User: The target is a bacterial flavodoxin: MKTATVYYSYTGTTEKFVNEIKSRLNCDVIEIKPEKDIKGKGFKSLIAGGFKAMMKSSPQLMPYEFKADNYDLIIFASPVWAGAYAPAFRTFFKKEVIKNKKVSYLFTHRGGKGKTEKRFEEALAGNKILPGCDINAKNNDKENFLKLAEWIKSTVEG

The starting nanobody, with residues numbered sequentially along each chain, is: QVQLVESGGGLVQAGASLRLSCAASGSISDDDIEFMGWYRQAPGKQRELVAAISNDGSYTNYADSVKGRFTISRDRAKNMVYLQMNSLKPEDTAVYYCNFQILSDVSYEESWGQGTQVTVSS

This is the structural model for those sequences.
């Protein structure tokens, strides 16, 4: 089974757990990010204009290589901001046609994943959506890494 | 949590200057601060953005009504943000609020000060 993990990380927490996915799975890892990251220049005008507007944006992405046809399973990893996945994924889902695949997700948050799962399911209609993994940063890393390992074993590899 | 205290408001004549200060304290990761800003609210109106500055100072944004008259600045070492208000007009009369925005892979948070009154008489 060929697997990819596509992720966005702003301050590194999401990336840390994606690195753990990579260490446990033989998967390709594709980072997406706005041409000027939220922390960088360019995207700042959207943030300064209001968080709500930023979350509805579809920022242009830095170049990446991804072909859905190469994969049987695709994992999407994102921070959760105000109950949604990061704006980089709005652009990604507009550009990439993903159908007839197994898909799953990993979300990082501090107790508030909101409607993120539903929004993910809507964006990925036409795929087999597996149970995802949510990482609550209120838990310590040992607990979160154990949760991740169990999810990989029971859902991703099962 | 970030705690914000504004100061520097007062009653002034049209054409005068004021400098607002906002002190930030509490548990904060400096790397997680994204933007700091000043908002204002006149009686019976909605709160509006006046000026915003990025944590590293590299980006600023101003409301059209204050461009060329107001300047936002940041002292990162002291956890201070300032609003220099020149050529004040009666329409600048409002309560001014300081705001810090924190954004990370696990949270989005906003913190607001209690506000400081600025009154500009004609």
């Amino acid at each position: 089974m060929k697997t990819a993990t596509v992720y966005y990380s702003y301050t590194g927490t999401t990336e840390k757990f994606v690195n753990e996915i990579k260490s446990r799975l033989n998967c390709d890892v594709i980072e997406i990010k706005p041409e000027k990251d939220i922390k960088g220049k360019g995207f700042k005008s959207l943030i300064a204009g209001g968080f709500k507007a930023m979350m509805k944006s579809s920022p242009q992405l830095m170049p990446y290589e991804f072909k859905a046809d190469n994969y049987d399973l695709i994992i999407f990893a994102s921070p959760v901001w105000a109950g949604a996945y990061a704006p980089a994924f709005r652009t990604f889902f507009k550009k990439e046609v993903i159908k007839n695949k197994k898909v799953s997700y990993l979300f990082t948050h501090r107790g508030g994943k909101g409607k993120t799962e539903k929004r993910f399911e809507e964006a990925l209609a036409g795929n087999k959506i597996l149970p995802g993994c949510d990482i609550n940063a209120k838990n310590n890393d040992k607990e979160n890494f154990l949760k991740l390992a169990e999810w990989i074993k029971s859902t991703v590899e099962g | 949590q970030v705690q914000l205290v504004e100061s520097g408001g007062g009653l002034v004549q049209a054409g005068a200057s004021l400098r607002l200060s906002c002190a930030a304290s509490g548990s904060i990761s400096d790397d997680d601060i994204e933007f700091m800003g000043w908002y204002r609210q006149a009686p019976g109106k909605q709160r509006e953005l006046v000026a915003a500055i990025s944590n590293d100072g590299s980006y600023t944004n101003y409301a059209d009504s204050v461009k060329g008259r107001f300047t936002i600045s940041r002292d990162r070492a002291k956890n201070m943000v300032y609003l220099q208000m020149n050529s004040l007009k009666p329409e600048d009369t409002a309560v001014y609020y300081c705001n810090f925005q924190i954004l990370s892979d696990v949270s989005y948070e906003e913190s607001w000060g209690q506000g400081t009154q600025v009154t500009v008489s004609s």

All structures and binding outcomes here are computational predictions, and none has been measured.

What do the binder substitutions L103->F and D105->E do together?

Reply: Predicted affinity falls. In the starting CDR3, L103 rests against target Y10, I38 and W81, while D105 hydrogen bonds to the target's S9, T11 and T14 side chains and its backbone from Y10 to T14. The mutant cannot be placed reliably. Either larger side chain may fit poorly, but their effects cannot be separated.

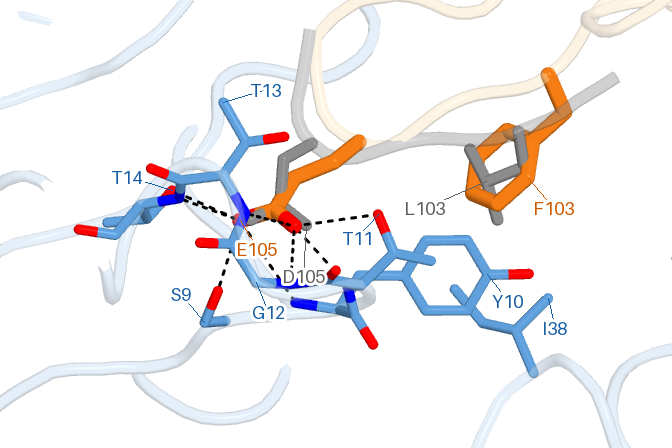
L103->F and D105->E near target S9 to T14 and I38, with old side chains gray, new ones orange and target residues blue. Throughout, dashed lines are the polar contacts of just the one model drawn; the text goes by what most predictions agree on, which may be fewer bonds.

User: What about F35->A in CDR1 of the starting design?

Reply: The calculation favors it, and this mutant becomes the current lead. F35 lies against target K44, I47 and A48, whereas alanine meets target F43. Binder E34 also gains a salt bridge to target K39, and binder L49 reaches target I47. Removing the ring may let the surfaces settle together differently.

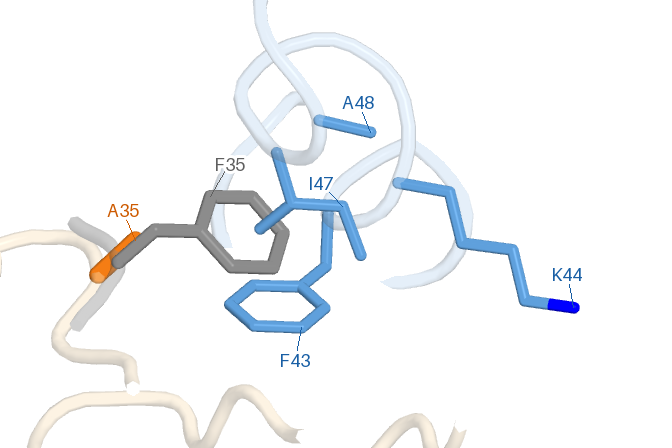
F35->A beside target F43, K44, I47 and A48.

User: With A35 carried forward, how do E34->K and S104->T fare?

Reply: This mutant is expected to be a weaker binder. Lysine still touches target Y10 and L46 but loses glutamate's hydrogen bond to Y10 and salt bridge to K39. T104 keeps the backbone hydrogen bond to target W81 and loses contact with T11. A positive charge near target K39 is a plausible cost, though the pair does not isolate it.

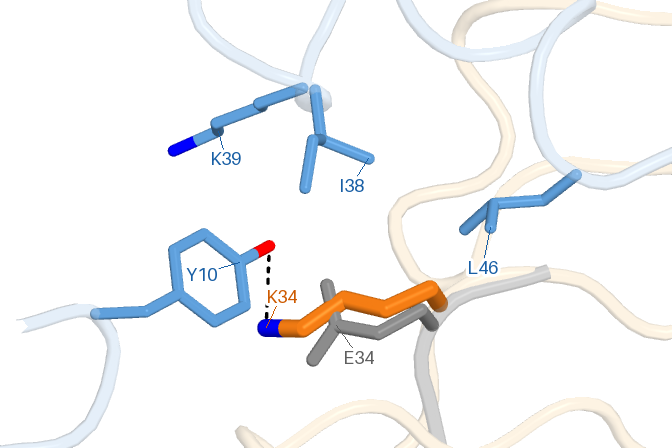
E34->K among target Y10, I38, K39 and L46.

User: And A52->V with Y108->D?

Reply: Predicted affinity falls sharply. In the current lead, A52 of CDR2 nestles against target F43 and I47, and Y108 of CDR3 meets target F51. No dependable arrangement emerges for the mutant. Valine may crowd its site, or aspartate may suit an aromatic neighbor poorly.

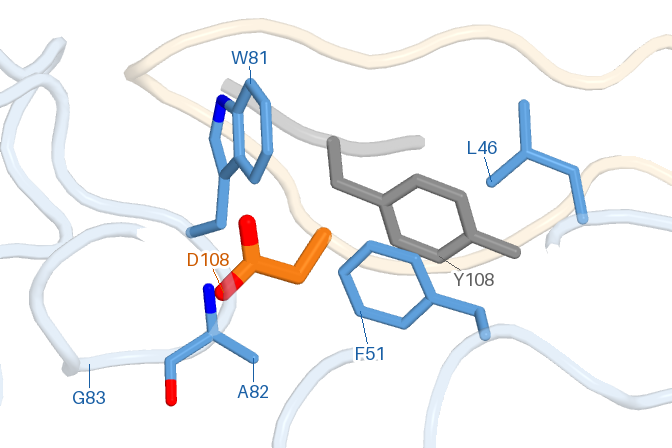
Y108->D, laid onto the earlier design's pose, near target L46, F51 and W81.

User: What happens with D105->L and S107->I?

Reply: The pair is strongly disfavored by the calculation. Binder S107 only grazes target V80, W81 and R110, whereas D105 is extensively hydrogen bonded to the target's S9 to T14 segment. A leucine side chain cannot make those bonds, which may explain why the mutant lacks a credible bound position, although isoleucine could contribute.

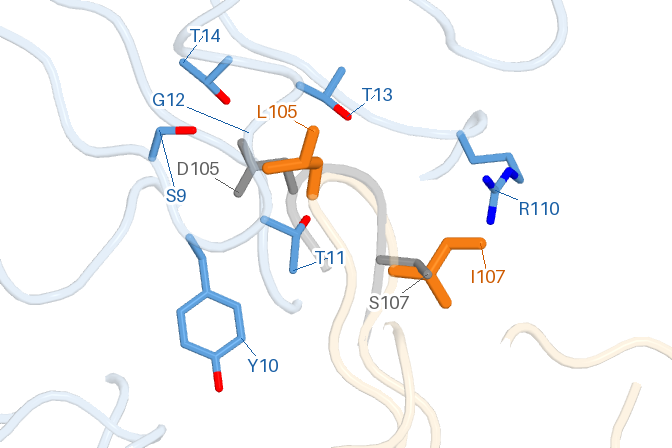
D105->L and S107->I, laid onto the earlier design's pose, with target S9 to T14 and R110.

User: How about E34->R with S104->A?

Reply: Predicted affinity drops. Arginine hydrogen bonds to target S45, giving up glutamate's contacts with Y10, L46 and K39. A104 keeps the backbone bond to target W81 but no longer touches T11. Gains elsewhere, including binder N61 against target F43, apparently do not compensate.

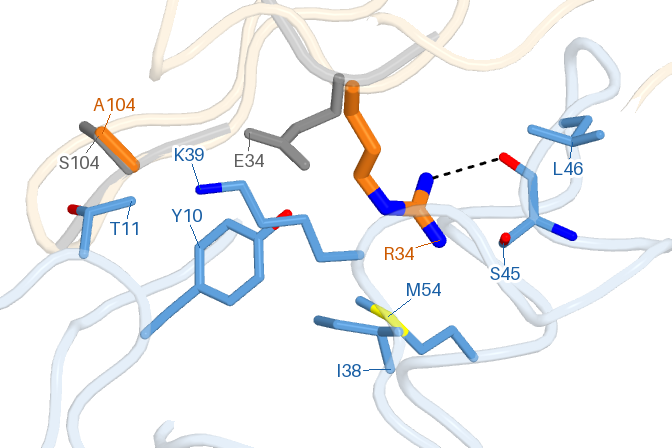
E34->R and S104->A with target Y10, T11, K39, S45 and L46.

User: What does D105->N do alone?

Reply: A much weaker binder is expected, and its placement is uncertain. Asparagine has nearly the shape of aspartate but no charge. Binder D105 sits where a target loop runs into the start of a helix, an arrangement whose backbone NH groups commonly cradle an anion. The negative charge therefore seems central to this contact.

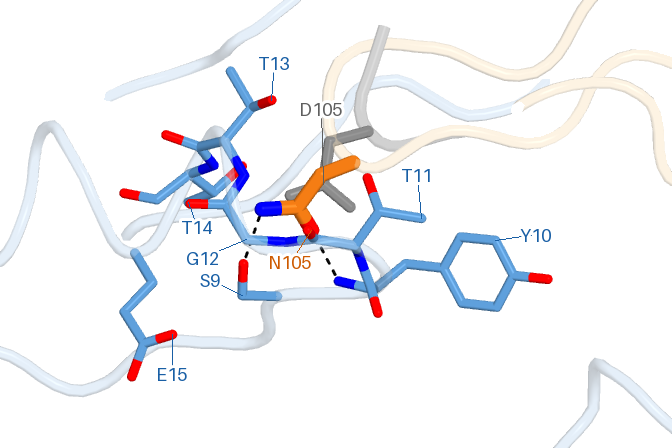
D105->N beside target S9 to E15.

User: And its neighbor, V106->S?

Reply: Predicted affinity is about the same, so the current lead stays. Serine loses valine's contacts with target T13 and A137 but still touches H109 and R110, and the backbone-to-backbone hydrogen bond with R110 survives. That bond may matter more than valine's nonpolar bulk.

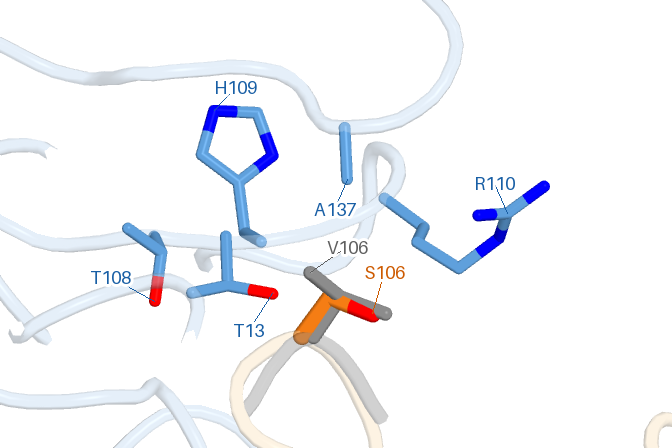
V106->S among target T13, T108, H109, R110 and A137.

User: What is the result of D105->S?

Reply: The calculation heavily disfavors it and finds no trustworthy complex. Serine can hydrogen bond, but it is short and neutral, and probably cannot replace a carboxylate's network across target S9 to T14.

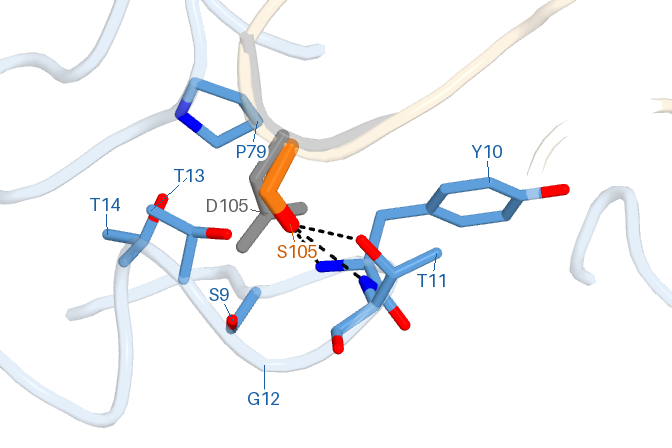
D105->S with target S9 to T14 and P79.

User: What if D105->S is combined with Y108->F?

Reply: Predicted affinity again falls steeply, with no reliable placement. Phenylalanine retains a ring that could meet target F51, as tyrosine does. Since D105->S is so costly alone, this mutant says little about the tyrosine hydroxyl.

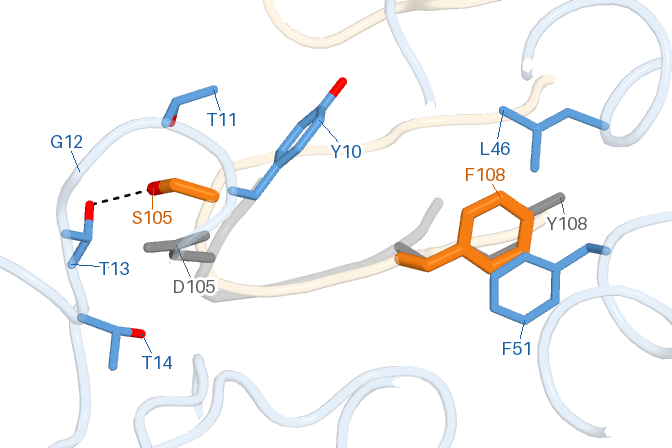
D105->S and Y108->F with target Y10 to T14, L46 and F51.

User: How does Q101->K in CDR3 compare?

Reply: The calculation has no clear preference, so glutamine stays. Q101 touches target L46 and hydrogen bonds to its backbone, while lysine leans on target I47 instead. The exchange appears roughly even.

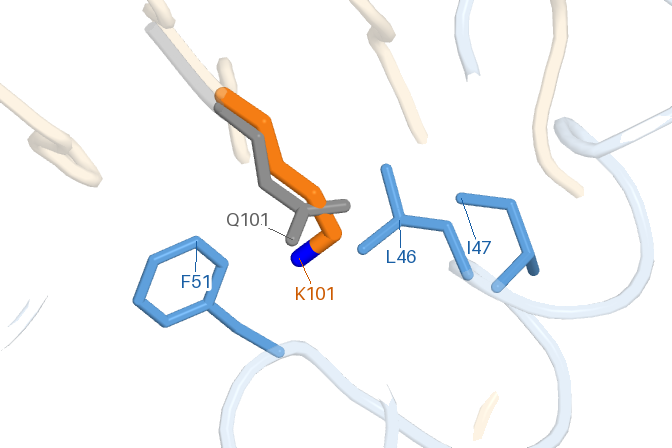
Q101->K near target L46, I47 and F51.

User: What about S54->K in CDR2?

Reply: Predicted affinity holds level, and the substitution is not kept. Lysine preserves the contact with target F43 and adds a hydrogen bond to the K39 backbone. Among other shifts, binder D32 gains a salt bridge to target R110 while binder E34 loses its bridge to target K39, so gains and losses may cancel.

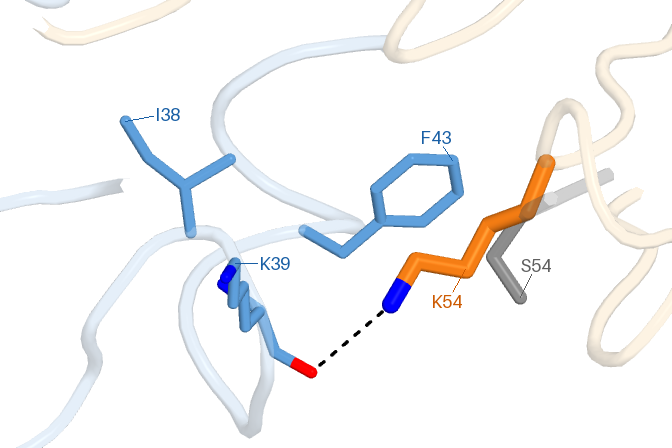
S54->K beside target I38, K39 and F43.

User: And S104->T by itself?

Reply: This mutant is expected to be a stronger binder and becomes the current lead. Threonine keeps the backbone bond to target W81 and loses serine's contact with T11, while binder V106 gains contact with target T108. Its branched side chain may steady the loop. The result also points to E34->K as the liability in their earlier pairing.

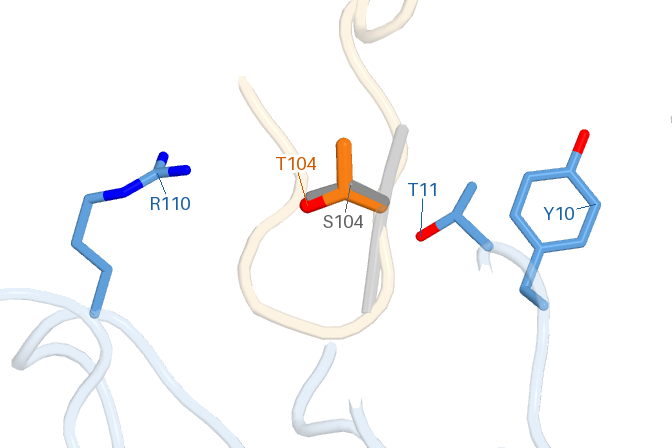
S104->T near target Y10, T11 and R110.

User: With A35 and T104 in place, what does E34->A do?

Reply: Predicted affinity is essentially unchanged, and the current lead stands. Alanine gives up the hydrogen bond to target Y10 and the salt bridge to K39, and only skims the surface, while binder S54 and Y59 pick up target I47. Glutamate's bonds thus look dispensable, suggesting that lysine's earlier cost came from its own charge or size.

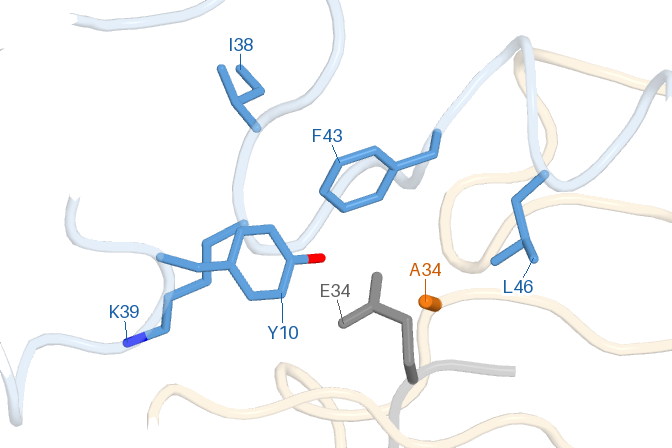
E34->A among target Y10, I38, K39, F43 and L46.

User: What about E34->A together with Q101->E?

Reply: Predicted affinity rises, and both substitutions join the current lead. A34 makes only glancing contact, and E101 stays against target L46 without glutamine's hydrogen bond. Binder Y59, N61 and Y108 gain contacts with target K41, K44 and L46, respectively. Because E34->A alone is neutral, Q101->E appears to supply the gain, at least alongside A34. E101 forms no salt bridge, so its own contacts do not explain why.

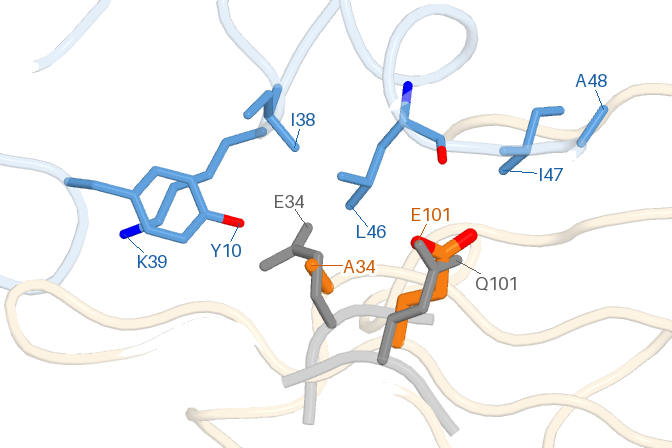
E34->A and Q101->E with target Y10, K39, L46 and I47.

User: From that design, how does S54->L fare?

Reply: It is strongly disfavored by the calculation. Leucine keeps target F43 and adds I47, and binder Y59 and N61 gain contacts too. However, the binder's framework residues Y39 and L49 lose their hold on target A48 and I47, respectively. Since the long lysine was tolerated earlier, leucine's branched, nonpolar shape may be what draws this target segment away from the framework.

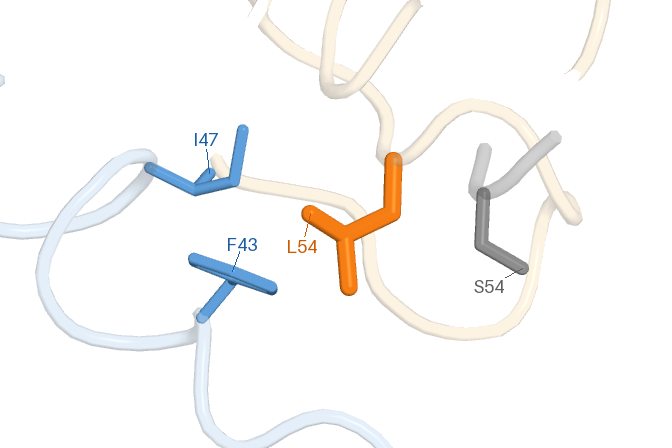
S54->L beside target F43 and I47.

User: What does T104->V do?

Reply: Predicted affinity falls a long way, and the mutant has no convincing bound arrangement. Valine matches threonine's shape but replaces its hydroxyl with a methyl group, so polarity probably matters here. The contacts do not show how, since T104 bonds to target W81 through its backbone.

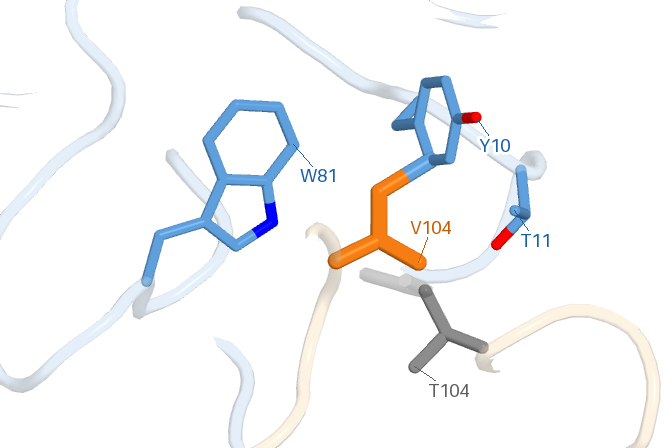
T104->V near target Y10, T11 and W81.

User: And T104->S with V106->E?

Reply: A far weaker binder is expected. S104 regains target T11. E106 hydrogen bonds to target T13 and keeps the backbone bond with R110, but loses valine's close fit against T108 and R110. Binder Y108 also leaves target L46. Undoing the favored threonine probably costs something, and a second carboxylate beside binder D105 may add to it, but V106->E is not isolated.

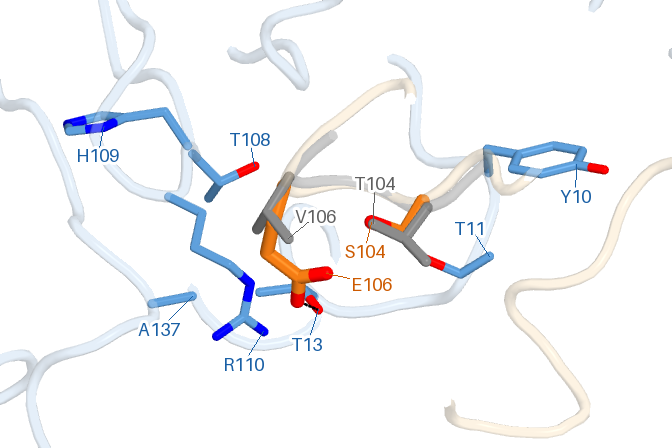
T104->S and V106->E with target T11, T13, T108, H109, R110 and A137.

User: Which design comes out best overall?

Reply: The best carries E34->A, F35->A, Q101->E and S104->T: QVQLVESGGGLVQAGASLRLSCAASGSISDDDIAAMGWYRQAPGKQRELVAAISNDGSYTNYADSVKGRFTISRDRAKNMVYLQMNSLKPEDTAVYYCNFEILTDVSYEESWGQGTQVTVSS

It is expected to be a much stronger binder than the starting nanobody, with moderate confidence in the modelled interface.

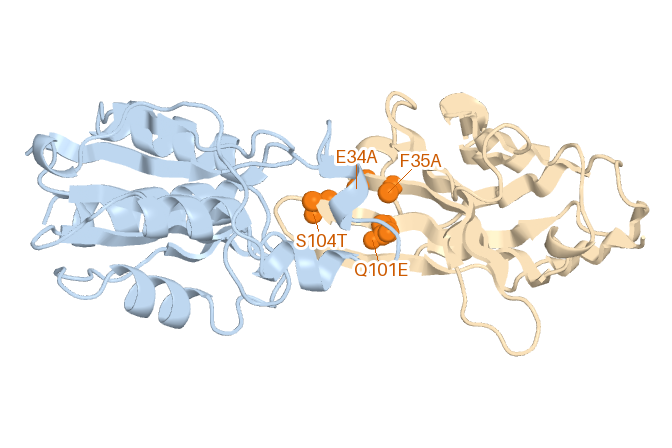
The whole final complex, with the target pale blue, the binder pale orange and side chains that differ from the start as orange spheres.

User: What does this target want from a binder?

Reply: Above all, the predictions favor aspartate at binder position 105, seated in the target's S9 to T14 segment. Around it, binder L103 meets target Y10 and W81, and the backbones of binder 104 and 106 bond to target W81 and R110. Position 104 does best with a small hydroxyl-bearing side chain, threonine ahead of serine, while 106 accepts valine or serine.

The other main surface is the target's nonpolar F43, L46, I47, A48 and F51, covered by binder A35, Y39, L49, A52, S54, Y59, N61, E101 and Y108. Here the predictions favor alanine over phenylalanine at 35, and glutamate at 101 paired with alanine at 34.

In the binder, they argue against replacing D105, against valine at 104 and leucine at 54, and probably against a positive charge at 34. L103->F, A52->V, V106->E, S107->I and Y108->D appear only in disfavored pairs, so their individual effects remain uncertain.